User: The target is an HTH cro/C1-type domain-containing protein from an Alphaproteobacteria bacterium.

Target sequence: MTDEDLAAQVASNSDAALLPVEIDVKAIRATSNLSQVKFARMFGIKPATLRNWEQGRTTPEGPARALLTIIKNDPEAAFKALQITTRS

Starting nanobody, numbered sequentially along the chain: QVQLQESGGGLVQAGGSLRLSCAASGRTSDILDMGWFRQAPGKEREFVAAIILDVGITNYADSVKGRFTISRDNAKNTVYLQMNSLKPEDTAVYYCAARVTFTGPGEYDYWGQGTQVTVSS

Advisor: Every structure and effect on binding described here is computed by prediction, and none is measured.

User: What does T58A+G106N do to the nanobody?

Advisor: It is predicted to be advantageous and becomes the template. In CDR3, Asn106 rests against the target's Arg87, whereas glycine made a backbone hydrogen bond with Leu82. Position 58 in CDR2 only grazes the target before and after. The pose also shifts, and the binder's Asp33 gains a hydrogen bond to the target's Gln83, so neither mutation can take the credit alone.

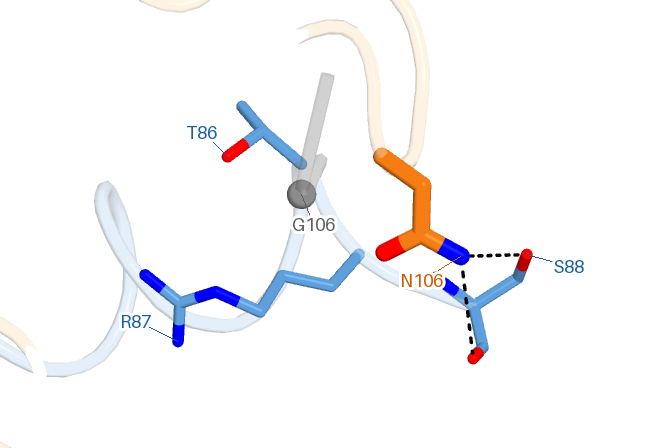
G106N near target Thr86, Arg87 and Ser88, with the old binder laid onto the new pose, the old side chain gray, the new one orange and target residues blue. Throughout, dashed lines are the polar contacts of just the one model drawn; the text goes by what most predictions agree on, which may be fewer bonds.

User: How does L32G+F102S fare?

Advisor: It is predicted to be severely damaging, leaving no reliable pose. In the template, CDR3's Phe102 lies against the target's Met42, Leu82 and Gln83, while CDR1's Leu32 brushes Arg41 and Met42. Stripping both side chains probably removes needed hydrophobic cover, though their shares cannot be separated.

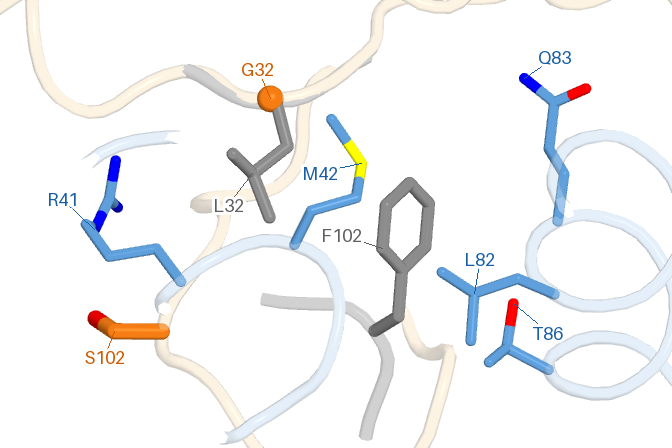
L32G+F102S laid onto the earlier pose, near target Arg41, Met42, Leu82 and Gln83.

User: What about V55I?

Advisor: The modelled interaction gets weaker, so the template stays. Both valine and isoleucine at this CDR2 position touch the target's Leu34 and Phe79. The extra carbon finds no new partner, and the contacts do not explain the loss.

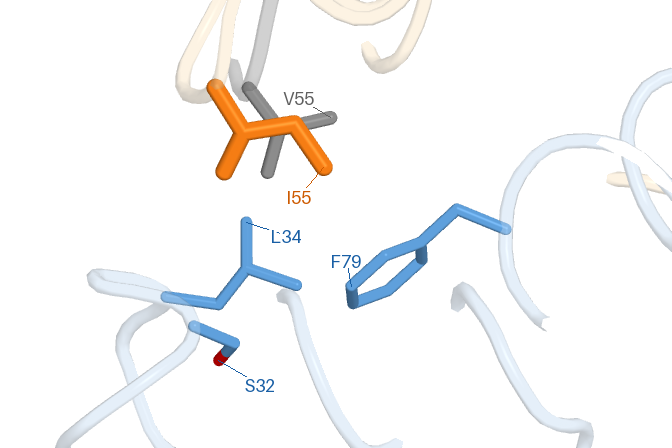
V55I beside target Ser32, Leu34 and Phe79.

User: And I52W?

Advisor: This is predicted to stabilize the complex, and Trp52 joins the template. Isoleucine in this CDR2 position meets the target's Met42, Phe79 and Gln83. Tryptophan keeps those, reaches Leu82 and hydrogen-bonds to the backbone of Phe79. Its broad ring, which carries an NH donor, seems well suited to a hydrophobic patch with an available carbonyl. The pose shifts too, bringing the binder's framework Phe47 against the target's Ile84.

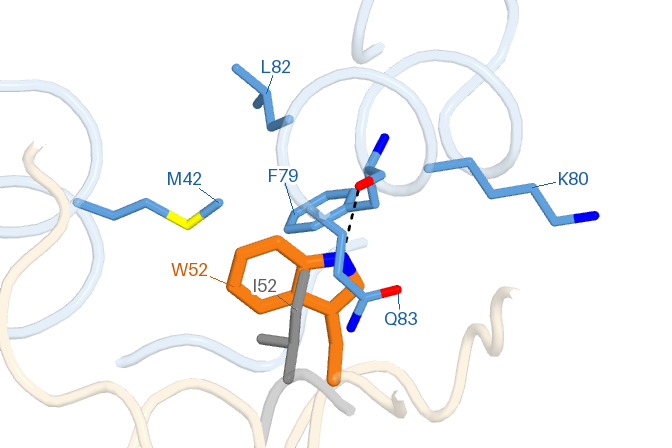
I52W among target Met42, Phe79, Leu82 and Gln83.

User: What happens with S29I+I57V?

Advisor: The pair is predicted to be damaging and is dropped. CDR1's residue 29 keeps its backbone hydrogen bond to the target's Lys38, and CDR2's Val57 still touches Glu76, Phe79 and Lys80. However, the binder's Asp54 loses hold of the target's Asn33. A shorter residue 57 may support CDR2 less well, but either mutation could be responsible.

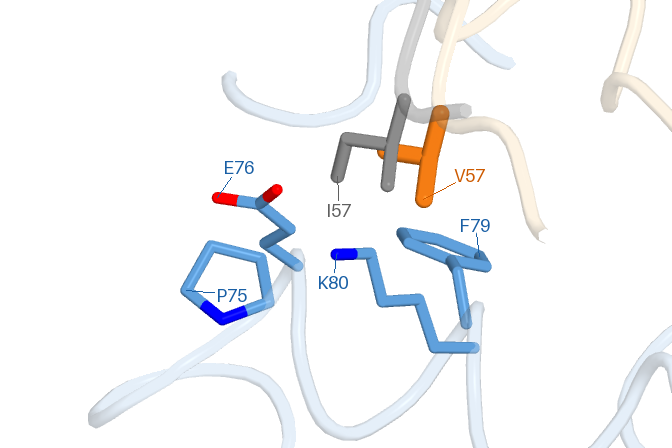
I57V beside target Glu76, Phe79 and Lys80.

User: What does S29E do?

Advisor: It is predicted to be tolerated, with no gain, so Ser29 stays. The bond to the target's Lys38 comes from the backbone, which glutamate supplies just as serine does. The binder's Asn106 loses a hydrogen bond to the target's Thr85 at no apparent cost.

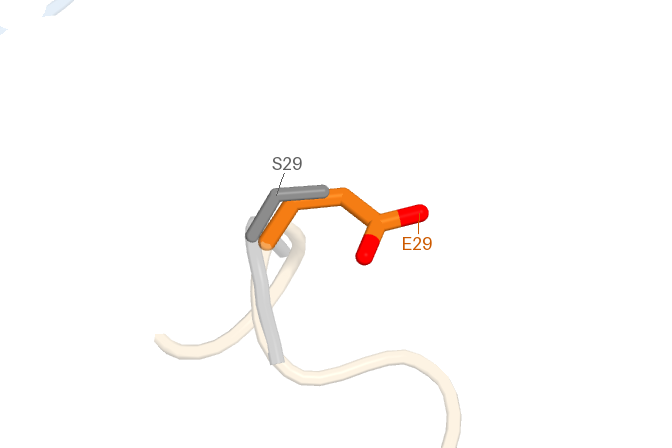
S29E, with no target residue close enough to be drawn.

User: And W52I+P105L?

Advisor: The modelled interaction weakens, and the template is kept. Ile52 gives up the target's Leu82 and the bond to Phe79's backbone. In CDR3, Pro105 lies against Leu82, Ile84 and Thr85, whereas leucine finds no lasting contact. The earlier I52W result suggests that losing tryptophan matters, while proline's share is unknown.

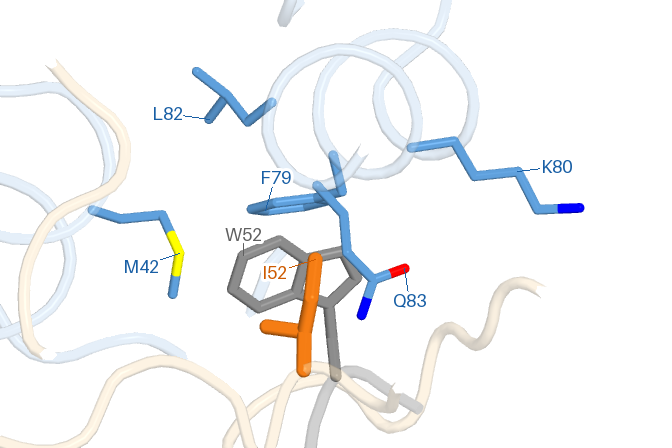
W52I among target Met42, Phe79, Leu82 and Gln83.

User: How about I31F?

Advisor: It is predicted to destabilize the complex and is set aside. This CDR1 residue bonds to the target's Lys38 through its backbone either way, and the ring adds no contact. Meanwhile, the binder's Asp54 loses the target's Asn33, and Arg99 loses its bond to Gln83's backbone. The extra bulk may disturb neighboring loops.

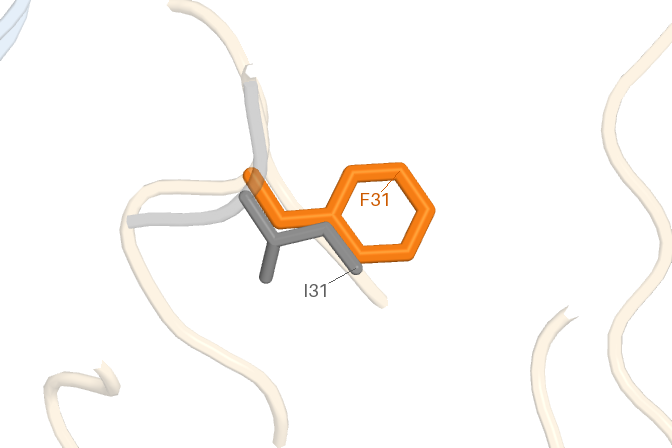
I31F, with no target residue near enough to be shown.

User: What does F102L give?

Advisor: The modelled interaction is essentially unchanged, and Phe102 stays. Leucine covers the target's Met42 and Leu82 as phenylalanine does, suggesting that this contact needs hydrophobic bulk more than an aromatic ring.

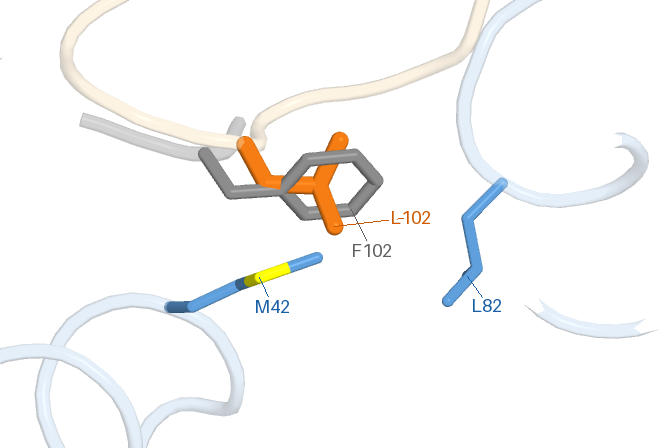
F102L against target Met42 and Leu82.

User: And N59I?

Advisor: The modelled interaction gets much weaker, so Asn59 remains in CDR2. Asparagine touches the target's Lys80 and Ile84 and hydrogen-bonds to Lys80's backbone. Isoleucine keeps the nonpolar contacts and adds Gln83, but cannot form that bond. The binder's Asp33 and Ala50 also lose Gln83, and Asp54 loses its bond to Asn33. The amide probably helps hold the whole arrangement in register.

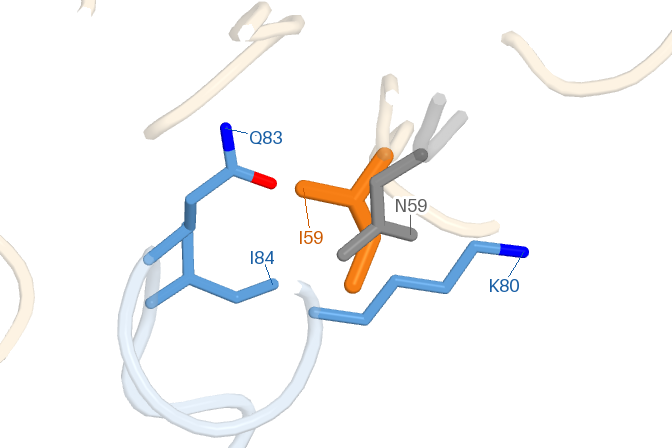
N59I beside target Lys80, Gln83 and Ile84.

User: What about D33S?

Advisor: This mutation is predicted to be damaging and is not kept. Serine in CDR1 still hydrogen-bonds to the target's Gln83, and new contacts appear elsewhere, although the binder's Asp54 slips off the target's Asn33. A charged carboxylate may be the stronger partner for glutamine's amide, but the contacts alone do not settle it.

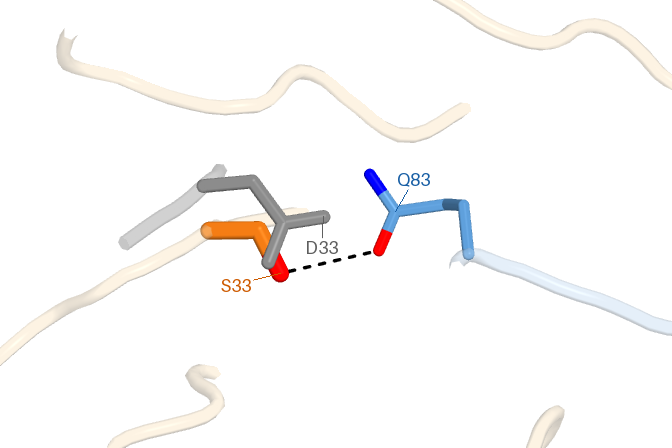
D33S beside target Gln83.

User: How does F102Y fare?

Advisor: The modelled interaction gets stronger, and Tyr102 enters the template. The ring still covers the target's Met42 and Leu82, and the residue now hydrogen-bonds to Leu82's backbone. Since leucine merely matched phenylalanine, the added hydroxyl is the likely source of the gain.

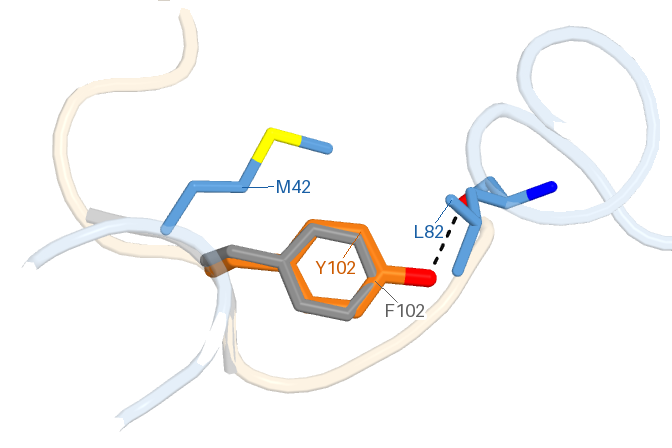
F102Y against target Met42 and Leu82.

User: And I57A?

Advisor: It is predicted to destabilize the complex, so Ile57 stays. Isoleucine spans the target's Glu76, Phe79 and Lys80, while alanine reaches only Glu76. A methyl group appears too small to cover the aromatic ring and the lysine's nonpolar stem.

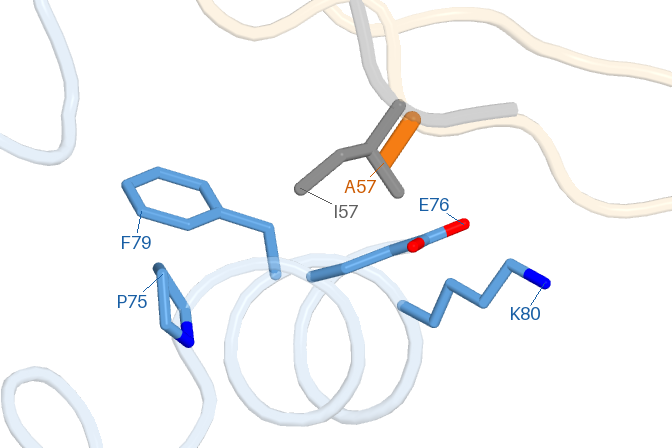
I57A beside target Glu76, Phe79 and Lys80.

User: What does L32I do?

Advisor: The prediction is that it is damaging, and Leu32 is retained. Isoleucine keeps the target's Met42 but trades Lys38 for Arg41. The binder's Asp30 loses its backbone bond to Arg41, and Asp54 loses its bond to Asn33. Branching closer to the backbone may change how CDR1 sits.

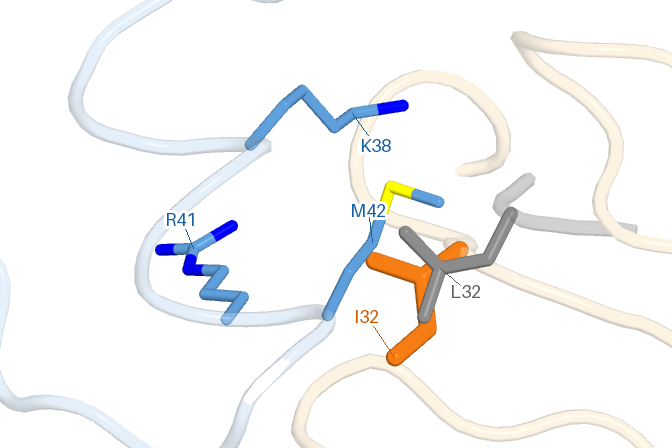
L32I near target Lys38, Arg41 and Met42.

User: What about V55I on the current template?

Advisor: Here it is predicted to be tolerated without benefit, so Val55 stays. Either side chain touches the target's Ser32 and Phe79. In the earlier template, this position faced Leu34 instead of Ser32, so the changed surroundings may explain why the penalty disappears.

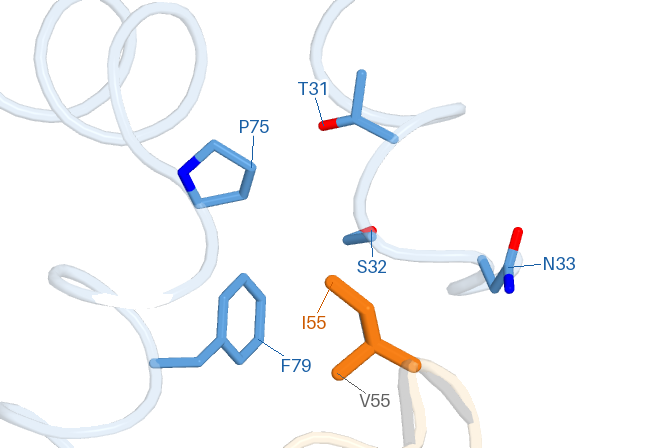
V55I near target Ser32, Asn33 and Phe79.

User: And I57A+A58T?

Advisor: The modelled interaction gets weaker, and neither mutation is kept. Ala57 only skims the target's Phe79 and Gln83, giving up isoleucine's close fit, while residue 58 remains at the fringe of Lys80 and Gln83. Since I57A alone is also predicted to be damaging, it probably accounts for the loss.

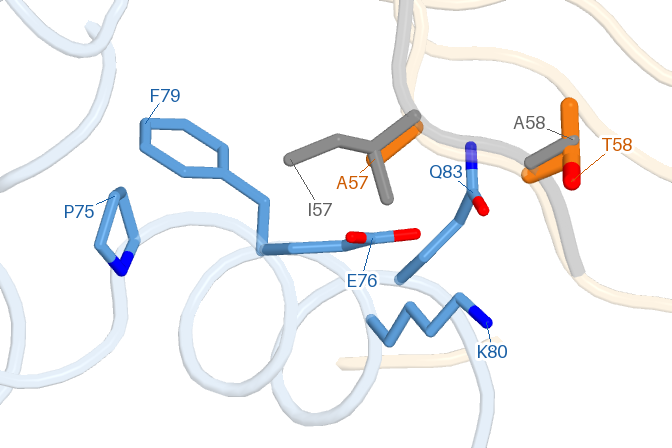
I57A+A58T near target Glu76, Phe79, Lys80 and Gln83.

User: How does I57Q+A58L compare?

Advisor: It is predicted to destabilize the complex greatly, so the template stands. Gln57 hydrogen-bonds to the backbone of the target's Glu76 but leaves Phe79 and Lys80, and Leu58 makes no persistent contact. The binder's Asn59 and Arg99 lose their bonds to the target backbone, and its Lys65 approaches the like-charged target Lys80. The new polar bond does not seem to offset these changes, though the blame cannot be assigned to one mutation.

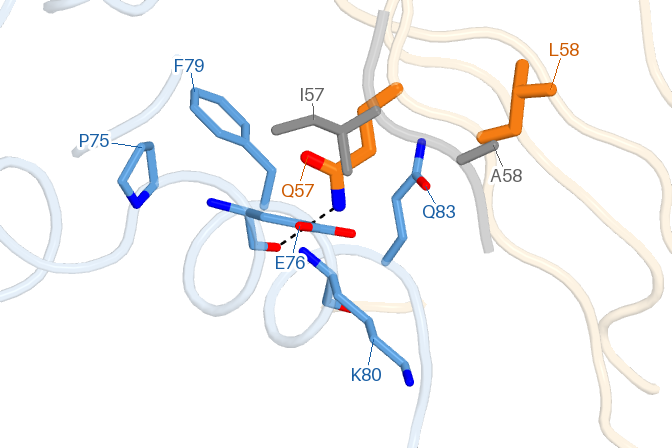
I57Q+A58L near target Glu76, Phe79, Lys80 and Gln83.

User: What about S29D+V55I?

Advisor: The pair is predicted to be tolerated, with nothing gained, and is not adopted. Asp29 keeps the backbone bond to the target's Lys38, and Ile55 keeps Ser32 and Phe79. That matches the neutral results for S29E and for V55I on this template.

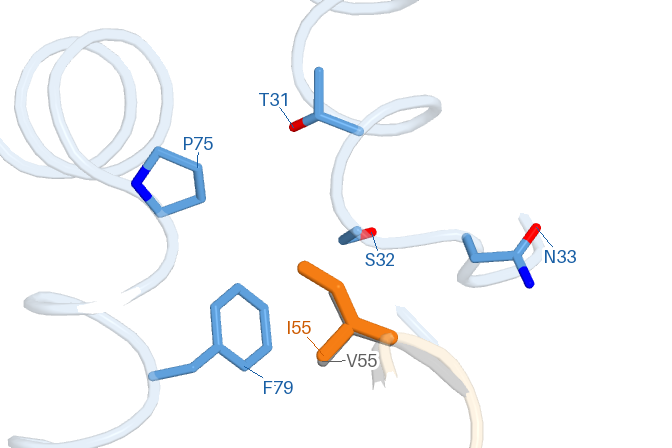
V55I beside target Ser32, Asn33 and Phe79.

User: And A58T alone?

Advisor: The modelled interaction holds steady, and Ala58 stays. Both residues make only glancing contact with the target's Lys80 and Gln83. This points to G106N as the more likely source of the first variant's gain, although the template has changed since then.

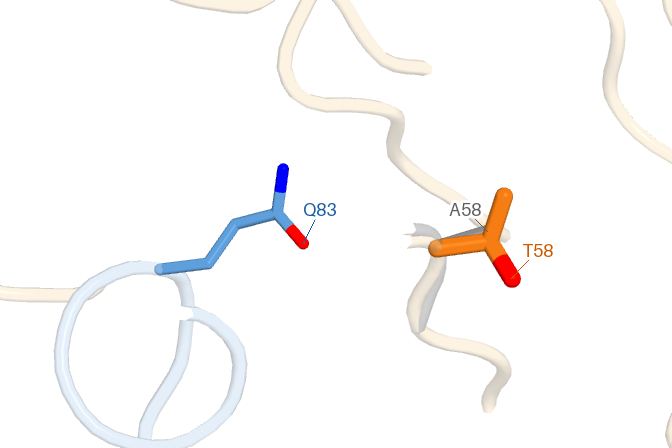
A58T near target Gln83.

User: Which design comes out best overall?

Advisor: The template carrying I52W+T58A+F102Y+G106N. Its modelled interaction is much stronger than the starting nanobody's, and its interface is predicted with confidence.

Its sequence is: QVQLQESGGGLVQAGGSLRLSCAASGRTSDILDMGWFRQAPGKEREFVAAIWLDVGIANYADSVKGRFTISRDNAKNTVYLQMNSLKPEDTAVYYCAARVTYTGPNEYDYWGQGTQVTVSS

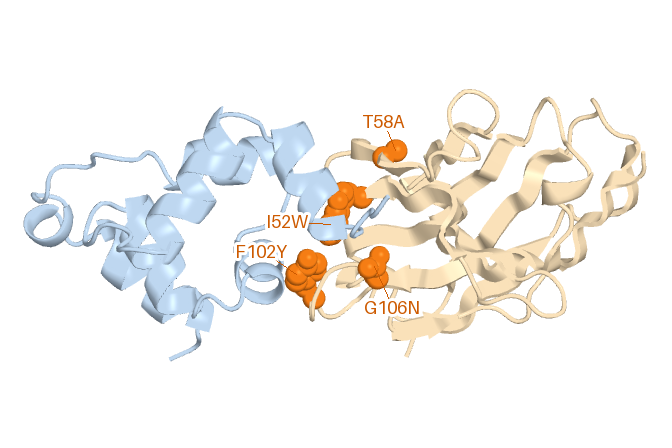
The whole final complex, with the target pale blue, the binder pale orange and side chains that differ from the start as orange spheres.

User: What does this target want from a binder?

Advisor: The predictions favor covering the target's hydrophobic Met42, Phe79 and Leu82 with large side chains that can also hydrogen-bond to its backbone, as Trp52 and Tyr102 do. Around them, they favor the binder's Ile57 across Glu76, Phe79 and Lys80, Leu32 against Lys38 and Met42, and Ile31 over a bulkier ring.

At the polar positions, they favor the binder's Asn59 for the backbone of Lys80 and Asp33 for Gln83. In the best model, the binder's Asn106 also bonds to the backbone of Gln83 and Thr85, while Asp30 and Asp54 form salt bridges with the target's Arg41 and Lys38, although those aspartates are never varied.

There is some latitude at binder position 29 for acidic residues, at 58 for threonine and, in the final pose, at 55 for isoleucine. The predictions argue against shrinking residue 57, stripping 32 and 102 together, and above all trading the hydrogen-bonding amide at 59 for a purely hydrophobic side chain.